# Mutating a nanobody against a bacterial YdhG-like protein

The starting design is a nanobody (VHH) modeled against strands and loops of a bacterial YdhG-like domain-containing protein. All structures and effects on binding described here are computed estimates that have not been tested by experiment.

Target sequence: MDEHVNAYIEKQQSPQREICYELRRIILEALPGVQEEMKWGVPSYDHGNYYIVALKTHVNIGFALKGLSKAERLLLKGKGKTMRHLEVFSLEKIEEKRVVKLILLVHERTQVSSTQNKQ

Starting nanobody: DVQLQESGGGSVQAGGSLTLSCTASGLDVDTSAMGWYRQAPGKERELIATIYSDGSKSYKDSVQGRFIITRDNTGDNTKSTVTLQMNRLKPEDTAVYYCNTFDFSTDIDTWGQGTRVTVSS

Structure prediction before any mutation:
Amino acid sequence: MDEHVNAYIEKQQSPQREICYELRRIILEALPGVQEEMKWGVPSYDHGNYYIVALKTHVNIGFALKGLSKAERLLLKGKGKTMRHLEVFSLEKIEEKRVVKLILLVHERTQVSSTQNKQ
Amino acid sequence: DVQLQESGGGSVQAGGSLTLSCTASGLDVDTSAMGWYRQAPGKERELIATIYSDGSKSYKDSVQGRFIITRDNTGDNTKSTVTLQMNRLKPEDTAVYYCNTFDFSTDIDTWGQGTRVTVSS
Repeated sequence: MDEHVNAYIEKQQSPQREICYELRRIILEALPGVQEEMKWGVPSYDHGNYYIVALKTHVNIGFALKGLSKAERLLLKGKGKTMRHLEVFSLEKIEEKRVVKLILLVHERTQVSSTQNKQ
Repeated sequence: DVQLQESGGGSVQAGGSLTLSCTASGLDVDTSAMGWYRQAPGKERELIATIYSDGSKSYKDSVQGRFIITRDNTGDNTKSTVTLQMNRLKPEDTAVYYCNTFDFSTDIDTWGQGTRVTVSS
């Protein structure tokens, strides 16, 4: 596990810290061997296809939109052209099966060898 | 909408210094990161320096210790000016430098038009 991602999560306040750890676990278990790194100051996965960010009142888990249908994009919040997210306000409200389904959907659409376009 | 105004590029001899500036208006400073990418001829665009909403900074190894990113918020949370002070410049630093912002609450990213930097030997 990446030590810089660990340091990022450790400095967060509760409950964001605990939420970040749980979302990290979910990503790493759903995508065994996925690259974990710090990008733009946040935990990032699969060359930026996913991210975790702690905000003032909640945590966002971000997802790449490449290859998603219009209907699939409506499963996510945000106004981005390349990324959107889910909002997580508490550890108890994480819907793990839903998050895993989205992780795998995005993975299927982006393929591991695909070039990510973050521009 | 976020608007970016870039300035500060130009030509210098190796060993010289330049400062790049980027003013973002319409930006939510509390939820956004600002940074600099560069693209050398025939190369991929690369992230070289970032300043985050909490004021922390990160640098690519190739510029660590030579480049300094700083931020100055101009009176409220709607404008932020970020500077990249580039010291001990090398010919390898020759590139077009792009300011970029990303708002993690909305996922909106914005790119500047690019600022050319040329370092001659």

Numbering runs sequentially along each chain, without an antibody numbering scheme. The binder surrounds target Trp40 with Ala33 from CDR1, framework residues Tyr37 and Leu47, Thr50 and Tyr52 from CDR2, and Asn100 from CDR3. Binder Asp54 forms a salt bridge with target Lys11. Further along CDR3, Phe104 rests on target Val42, Tyr51 and Val53, while binder Thr106, Asp107 and Ile108 follow the target segment from Lys79 to His85.

Each variant is made from and compared with the parent sequence, the best design so far. Its mutations carry forward only where stated.

1. Serine 56 to asparagine changes a CDR2 residue that has no stable contact with the target. The variant should bind more tightly than the parent sequence, by prediction, and the mutation is kept. Asn56 hydrogen-bonds to target Lys11, probably because the longer amide reaches where serine cannot. Elsewhere, binder Phe102 gains contact with target Tyr51, while binder Tyr52 loosens from target Trp40 and Gly41.

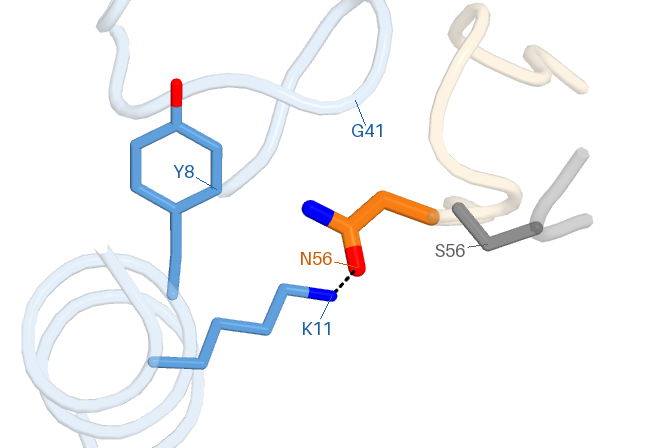
Serine 56 (gray) to asparagine (orange), with target Tyr8, Lys11 and Gly41 in blue. The close-ups each come from a single predicted structure, whose polar contacts are dashed; some don't hold up in repeat predictions, and the text doesn't count them.

2. Asparagine 56 to valine is combined with serine 105 to tyrosine and threonine 106 to tyrosine in CDR3. Asn56 bonds to target Lys11, Ser105 grazes target Leu55, Asn60 and His85, and Thr106 pairs its backbone with target Lys79 and Gly80. For this variant, predicted affinity falls sharply. Val56 has no lasting contact, Tyr105 meets target His58, and Tyr106 holds target Lys79 but releases Gly80. The lost hydrogen bonds may outweigh the added packing, though no single mutation can be blamed.

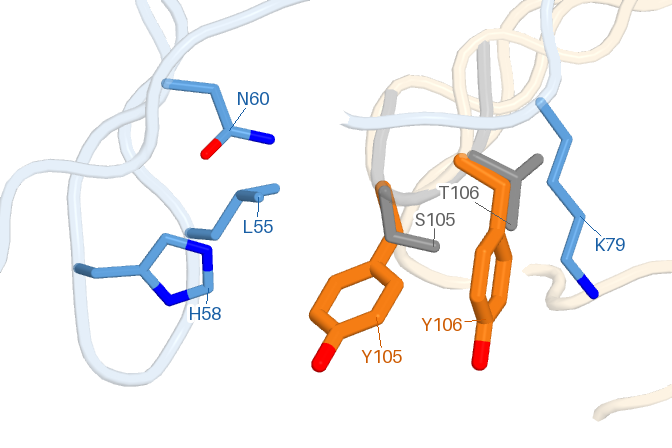
Serine 105 and threonine 106 to tyrosine, with target Leu55, His58, Asn60 and Lys79.

3. Serine 105 to glycine and isoleucine 108 to glutamine alter the lightly engaged serine and a CDR3 side chain lying against target Lys79. The predicted consequence is greatly weakened binding. Both new residues keep their predecessors' contacts, and binder Asp30 even gains a salt bridge to target Lys56, so the contacts do not explain the result.

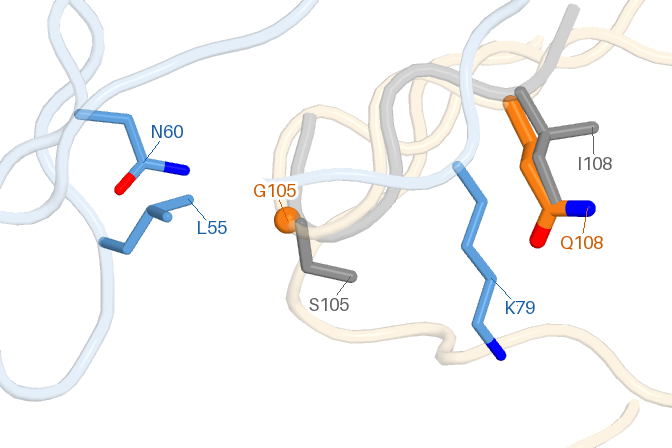
Serine 105 to glycine and isoleucine 108 to glutamine, with target Leu55, Asn60 and Lys79.

4. Isoleucine 108 to glutamate places an acid at the contact with target Lys79. The variant is expected to bind far less tightly than the parent sequence. Glu108 still leans on the lysine but forms no salt bridge, and hydrogen bonds disappear from binder Thr106 to target Gly80 and from binder Tyr37 to target Trp40. The position probably suits a nonpolar partner for the lysine's hydrocarbon stem.

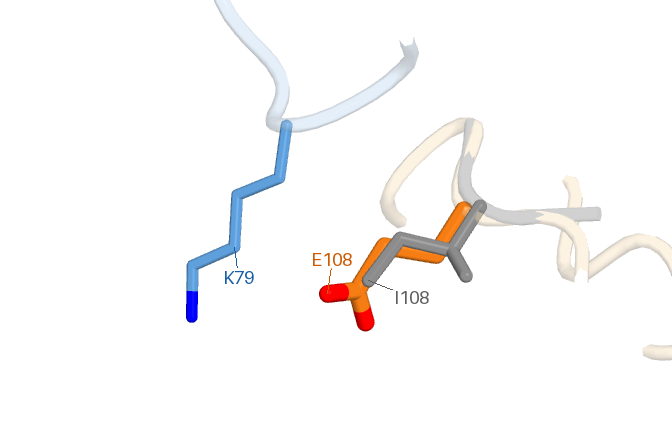
Isoleucine 108 to glutamate, with target Lys79.

5. Tyrosine 52 to threonine and serine 58 to asparagine in CDR2 accompany phenylalanine 104 to glutamate. Tyr52 skims the target around Gly41 and Val53, Ser58 brushes target Met38, and Phe104 covers target Trp40, Val42, Tyr51 and Val53. Computed affinity falls steeply, and the model finds no reliable placement for the binder. Charge on a hydrophobic patch is a plausible cause, but the other mutations may contribute.

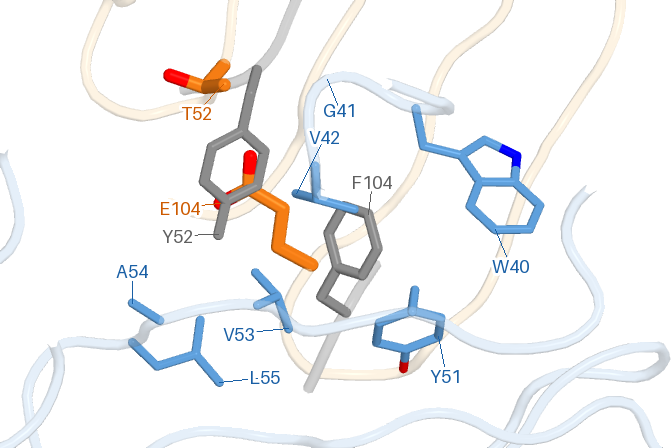
Phenylalanine 104 to glutamate and tyrosine 52 to threonine, with target residues including Trp40, Val42, Tyr51 and Val53.

6. Serine 58 to isoleucine and phenylalanine 104 to histidine revisit the light contact with target Met38 and the same hydrophobic patch. The modeled consequence is much weaker binding, with no dependable binding geometry. Histidine may be too polar for the patch, or isoleucine too bulky for its site.

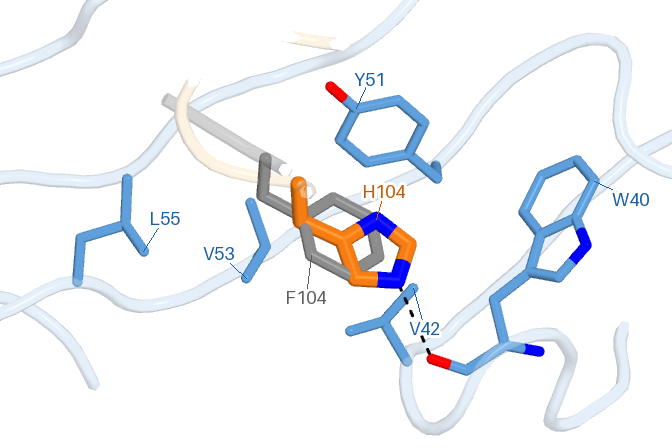
Phenylalanine 104 to histidine, with target Trp40, Val42, Tyr51, Val53 and Leu55.

7. Isoleucine 108 to asparagine substitutes a short amide for the side chain resting on target Lys79. The variant is predicted to bind far less tightly than the parent sequence. Asn108 makes no persistent contact, and neighboring Asp107 loses its packing against target His85. As with glutamate and glutamine, a polar group seems a poor replacement for isoleucine's nonpolar surface.

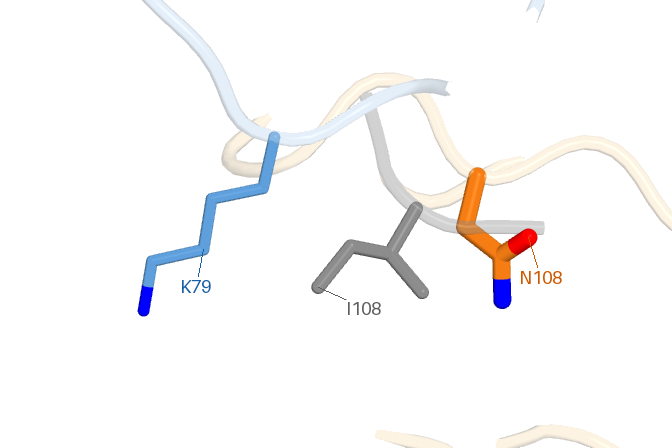
Isoleucine 108 to asparagine, with target Lys79.

8. Phenylalanine 104 to leucine replaces the ring over target Trp40, Val42, Tyr51 and Val53 with a smaller aliphatic group. Predicted affinity rises relative to the parent sequence, and the mutation is kept. Leu104 gives up target Trp40 but retains the other packing and a backbone hydrogen bond to target Asn60, adding another to target Tyr51. Leucine may let the backbone settle while keeping the nonpolar character that glutamate and histidine lack.

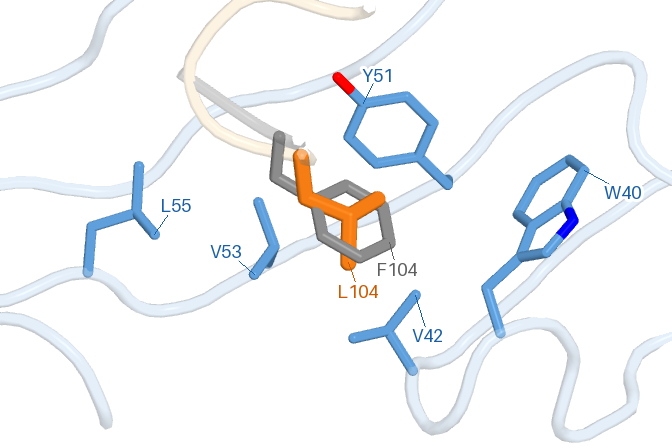
Phenylalanine 104 to leucine, with target Trp40, Val42, Tyr51, Val53 and Leu55.

9. Alanine 33 to aspartate changes the small CDR1 residue touching target Trp40. The expected consequence is severely weakened binding, and the complex cannot be modeled with confidence. A carboxylate beside the indole ring would probably have to shed water without finding a compensating charge.

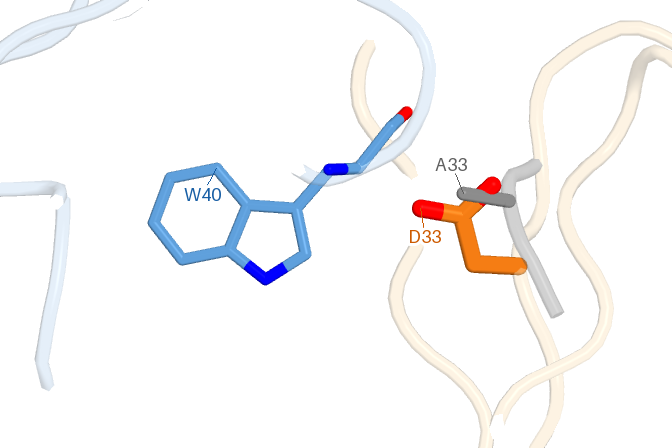
Alanine 33 to aspartate, with target Trp40.

10. Aspartate 54 to glutamate, serine 58 to asparagine and aspartate 107 to isoleucine come together. Asp54 pairs with target Lys11, and Ser58 lies near target Met38. Asp107 hydrogen-bonds to target Tyr51 and His85 and fits against Met83, Arg84 and His85. For this variant, modeled affinity falls greatly, and no convincing arrangement emerges. Losing the hydrogen bonds of Asp107 could be responsible, although this variant does not isolate that effect.

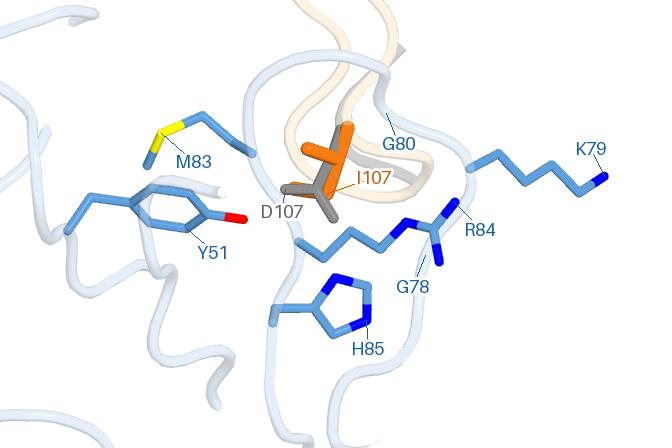
Aspartate 107 to isoleucine, overlaid on the parent's pose, with target residues including Tyr51, Met83, Arg84 and His85.

11. Threonine 50 to phenylalanine and tyrosine 52 to leucine reshape CDR2, where Thr50 contacts target Trp40 and Tyr52 only brushes the surface. The predicted consequence is strengthened binding, and both mutations are kept. Phe50 lies against target Trp40, and Leu52 against target Gly41 and Val42. Binder Leu47 gains contact with the tryptophan, while binder Ser58 meets target Met38 and hydrogen-bonds to the Gly41 backbone. Together, the mutations appear to fit this target loop more closely.

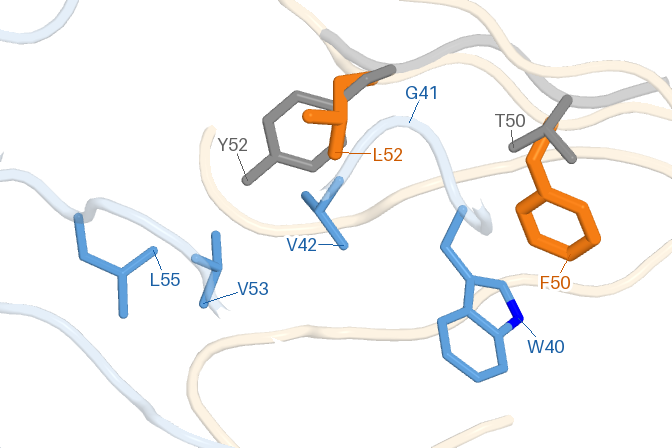
Threonine 50 to phenylalanine and tyrosine 52 to leucine, with target Trp40, Gly41, Val42, Val53 and Leu55.

12. Phenylalanine 50 to methionine exchanges the ring beside target Trp40 for a flexible chain. In the model, the variant should bind less tightly than the parent sequence. Met50 still reaches the tryptophan, but binder Leu47 no longer does, shifting to target Lys39. Binder Leu52 leaves target Val42, and binder Ser58 loses its bond to target Gly41. The rigid ring may help position its neighbors.

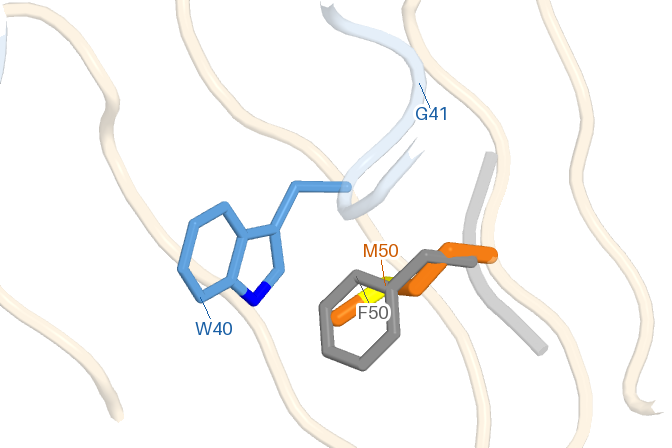
Phenylalanine 50 to methionine, with target Trp40 and Gly41.

13. Phenylalanine 50 to leucine puts a branched side chain at the same contact with target Trp40. Predicted affinity falls sharply, and the binder's placement becomes uncertain. Shape seems to matter more than hydrophobicity alone. A ring is not always required, however, since threonine supports a modeled complex when the binder has Tyr52.

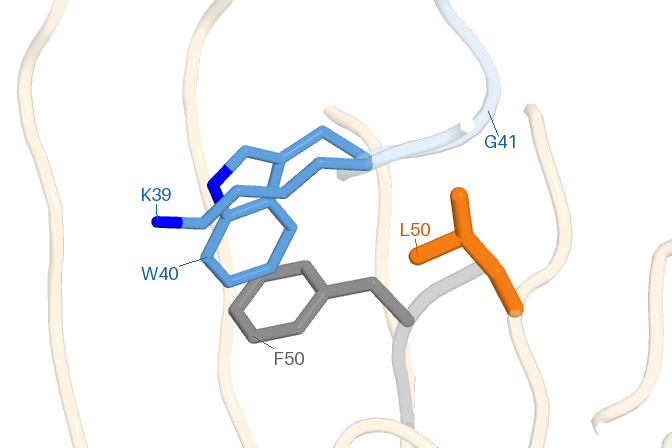
Phenylalanine 50 to leucine, with target Lys39, Trp40 and Gly41.

14. Aspartate 107 to methionine changes only the CDR3 residue that hydrogen-bonds to target Tyr51 and His85. The computed consequence is far weaker binding, without a trustworthy model of the complex. Taken with the isoleucine variant, this suggests that the site needs a compact hydrogen-bond acceptor.

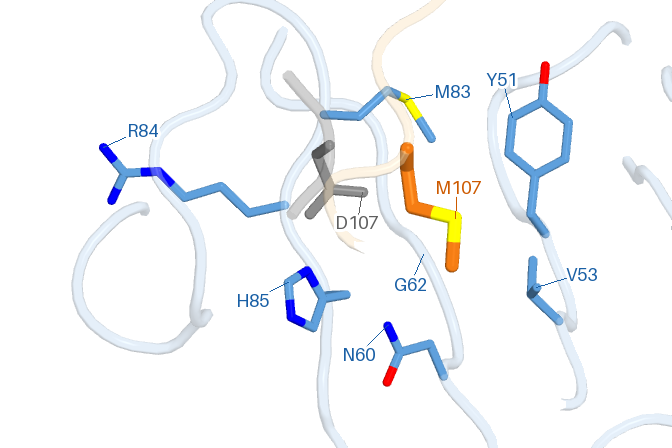
Aspartate 107 to methionine, with target residues including Tyr51, Met83, Arg84 and His85.

15. Phenylalanine 102 to tryptophan, serine 105 to alanine and aspartate 109 to asparagine all lie in CDR3. Phe102 contacts target Trp40, Tyr51 and Met83, Ser105 grazes target Leu55, Asn60 and His85, and Asp109 skims target Thr82. The predicted consequence is strengthened binding, and all three are kept. Trp102 rests on target Trp40 and Tyr51, while Ala105 and Asn109 remain marginal. Binder Leu47 and Asn56 gain target Lys39 and Tyr8, respectively, but binder Ala33 leaves target Trp40, and binder Leu104 loses target Val42 and its bond to Tyr51. These mixed changes give no clear explanation.

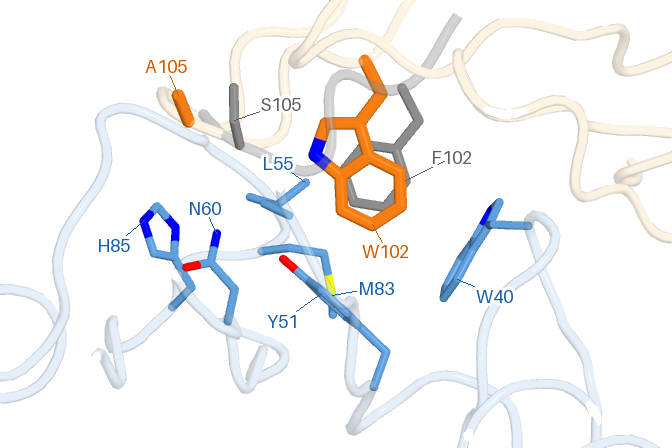
Phenylalanine 102 to tryptophan and serine 105 to alanine, with target residues including Trp40, Tyr51, Met83 and His85.

16. Serine 58 to lysine lengthens a CDR2 residue that now touches target Met38 and hydrogen-bonds to the backbone of target Trp40 and Gly41. The variant is expected to bind far less tightly than the parent sequence, and no reliable complex is obtained. Lysine is probably too long to reproduce the hydroxyl's close approach.

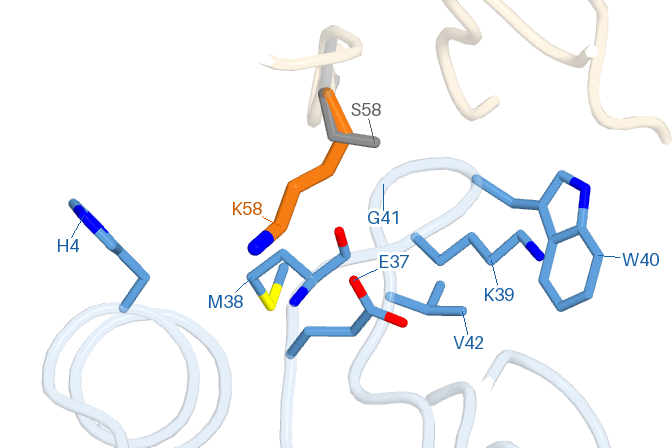
Serine 58 to lysine, overlaid on the parent's pose, with target residues including Met38, Lys39, Trp40 and Gly41.

The best design overall is variant 15, which carries Phe50, Leu52, Asn56, Trp102, Leu104, Ala105 and Asn109. Its interface is modeled with confidence, and it is predicted to bind far better than the starting design.

Final nanobody: DVQLQESGGGSVQAGGSLTLSCTASGLDVDTSAMGWYRQAPGKERELIAFILSDGNKSYKDSVQGRFIITRDNTGDNTKSTVTLQMNRLKPEDTAVYYCNTWDLATDINTWGQGTRVTVSS

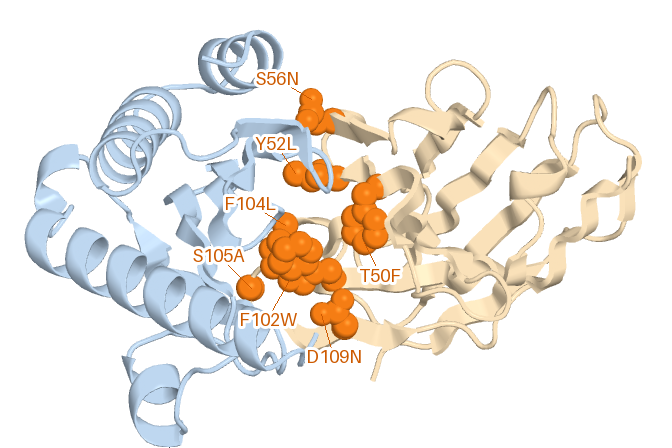
The final complex, with the target pale blue, the binder pale orange and side chains that differ from the start as orange spheres.

The predictions favor a binder that encloses target Trp40 with aromatic and nonpolar side chains, here Tyr37, Leu47, Phe50 and Trp102, with Leu52 on the adjoining surface. In CDR3, they favor leucine at 104 by the hydrophobic strands, isoleucine at 108 against target Lys79, and backbone pairing through Thr106. Short polar side chains complete the interface: binder Asn56 for target Lys11, binder Ser58 for the backbone of the tryptophan loop, and binder Asp107 for target His85.

The predictions disfavor aspartate at binder position 33, methionine or leucine in place of Phe50, nonpolar replacements at 107 and polar ones at 108. They also weigh against larger side chains at 58, most clearly lysine, and against polar residues at 104, although the latter appear only alongside other mutations.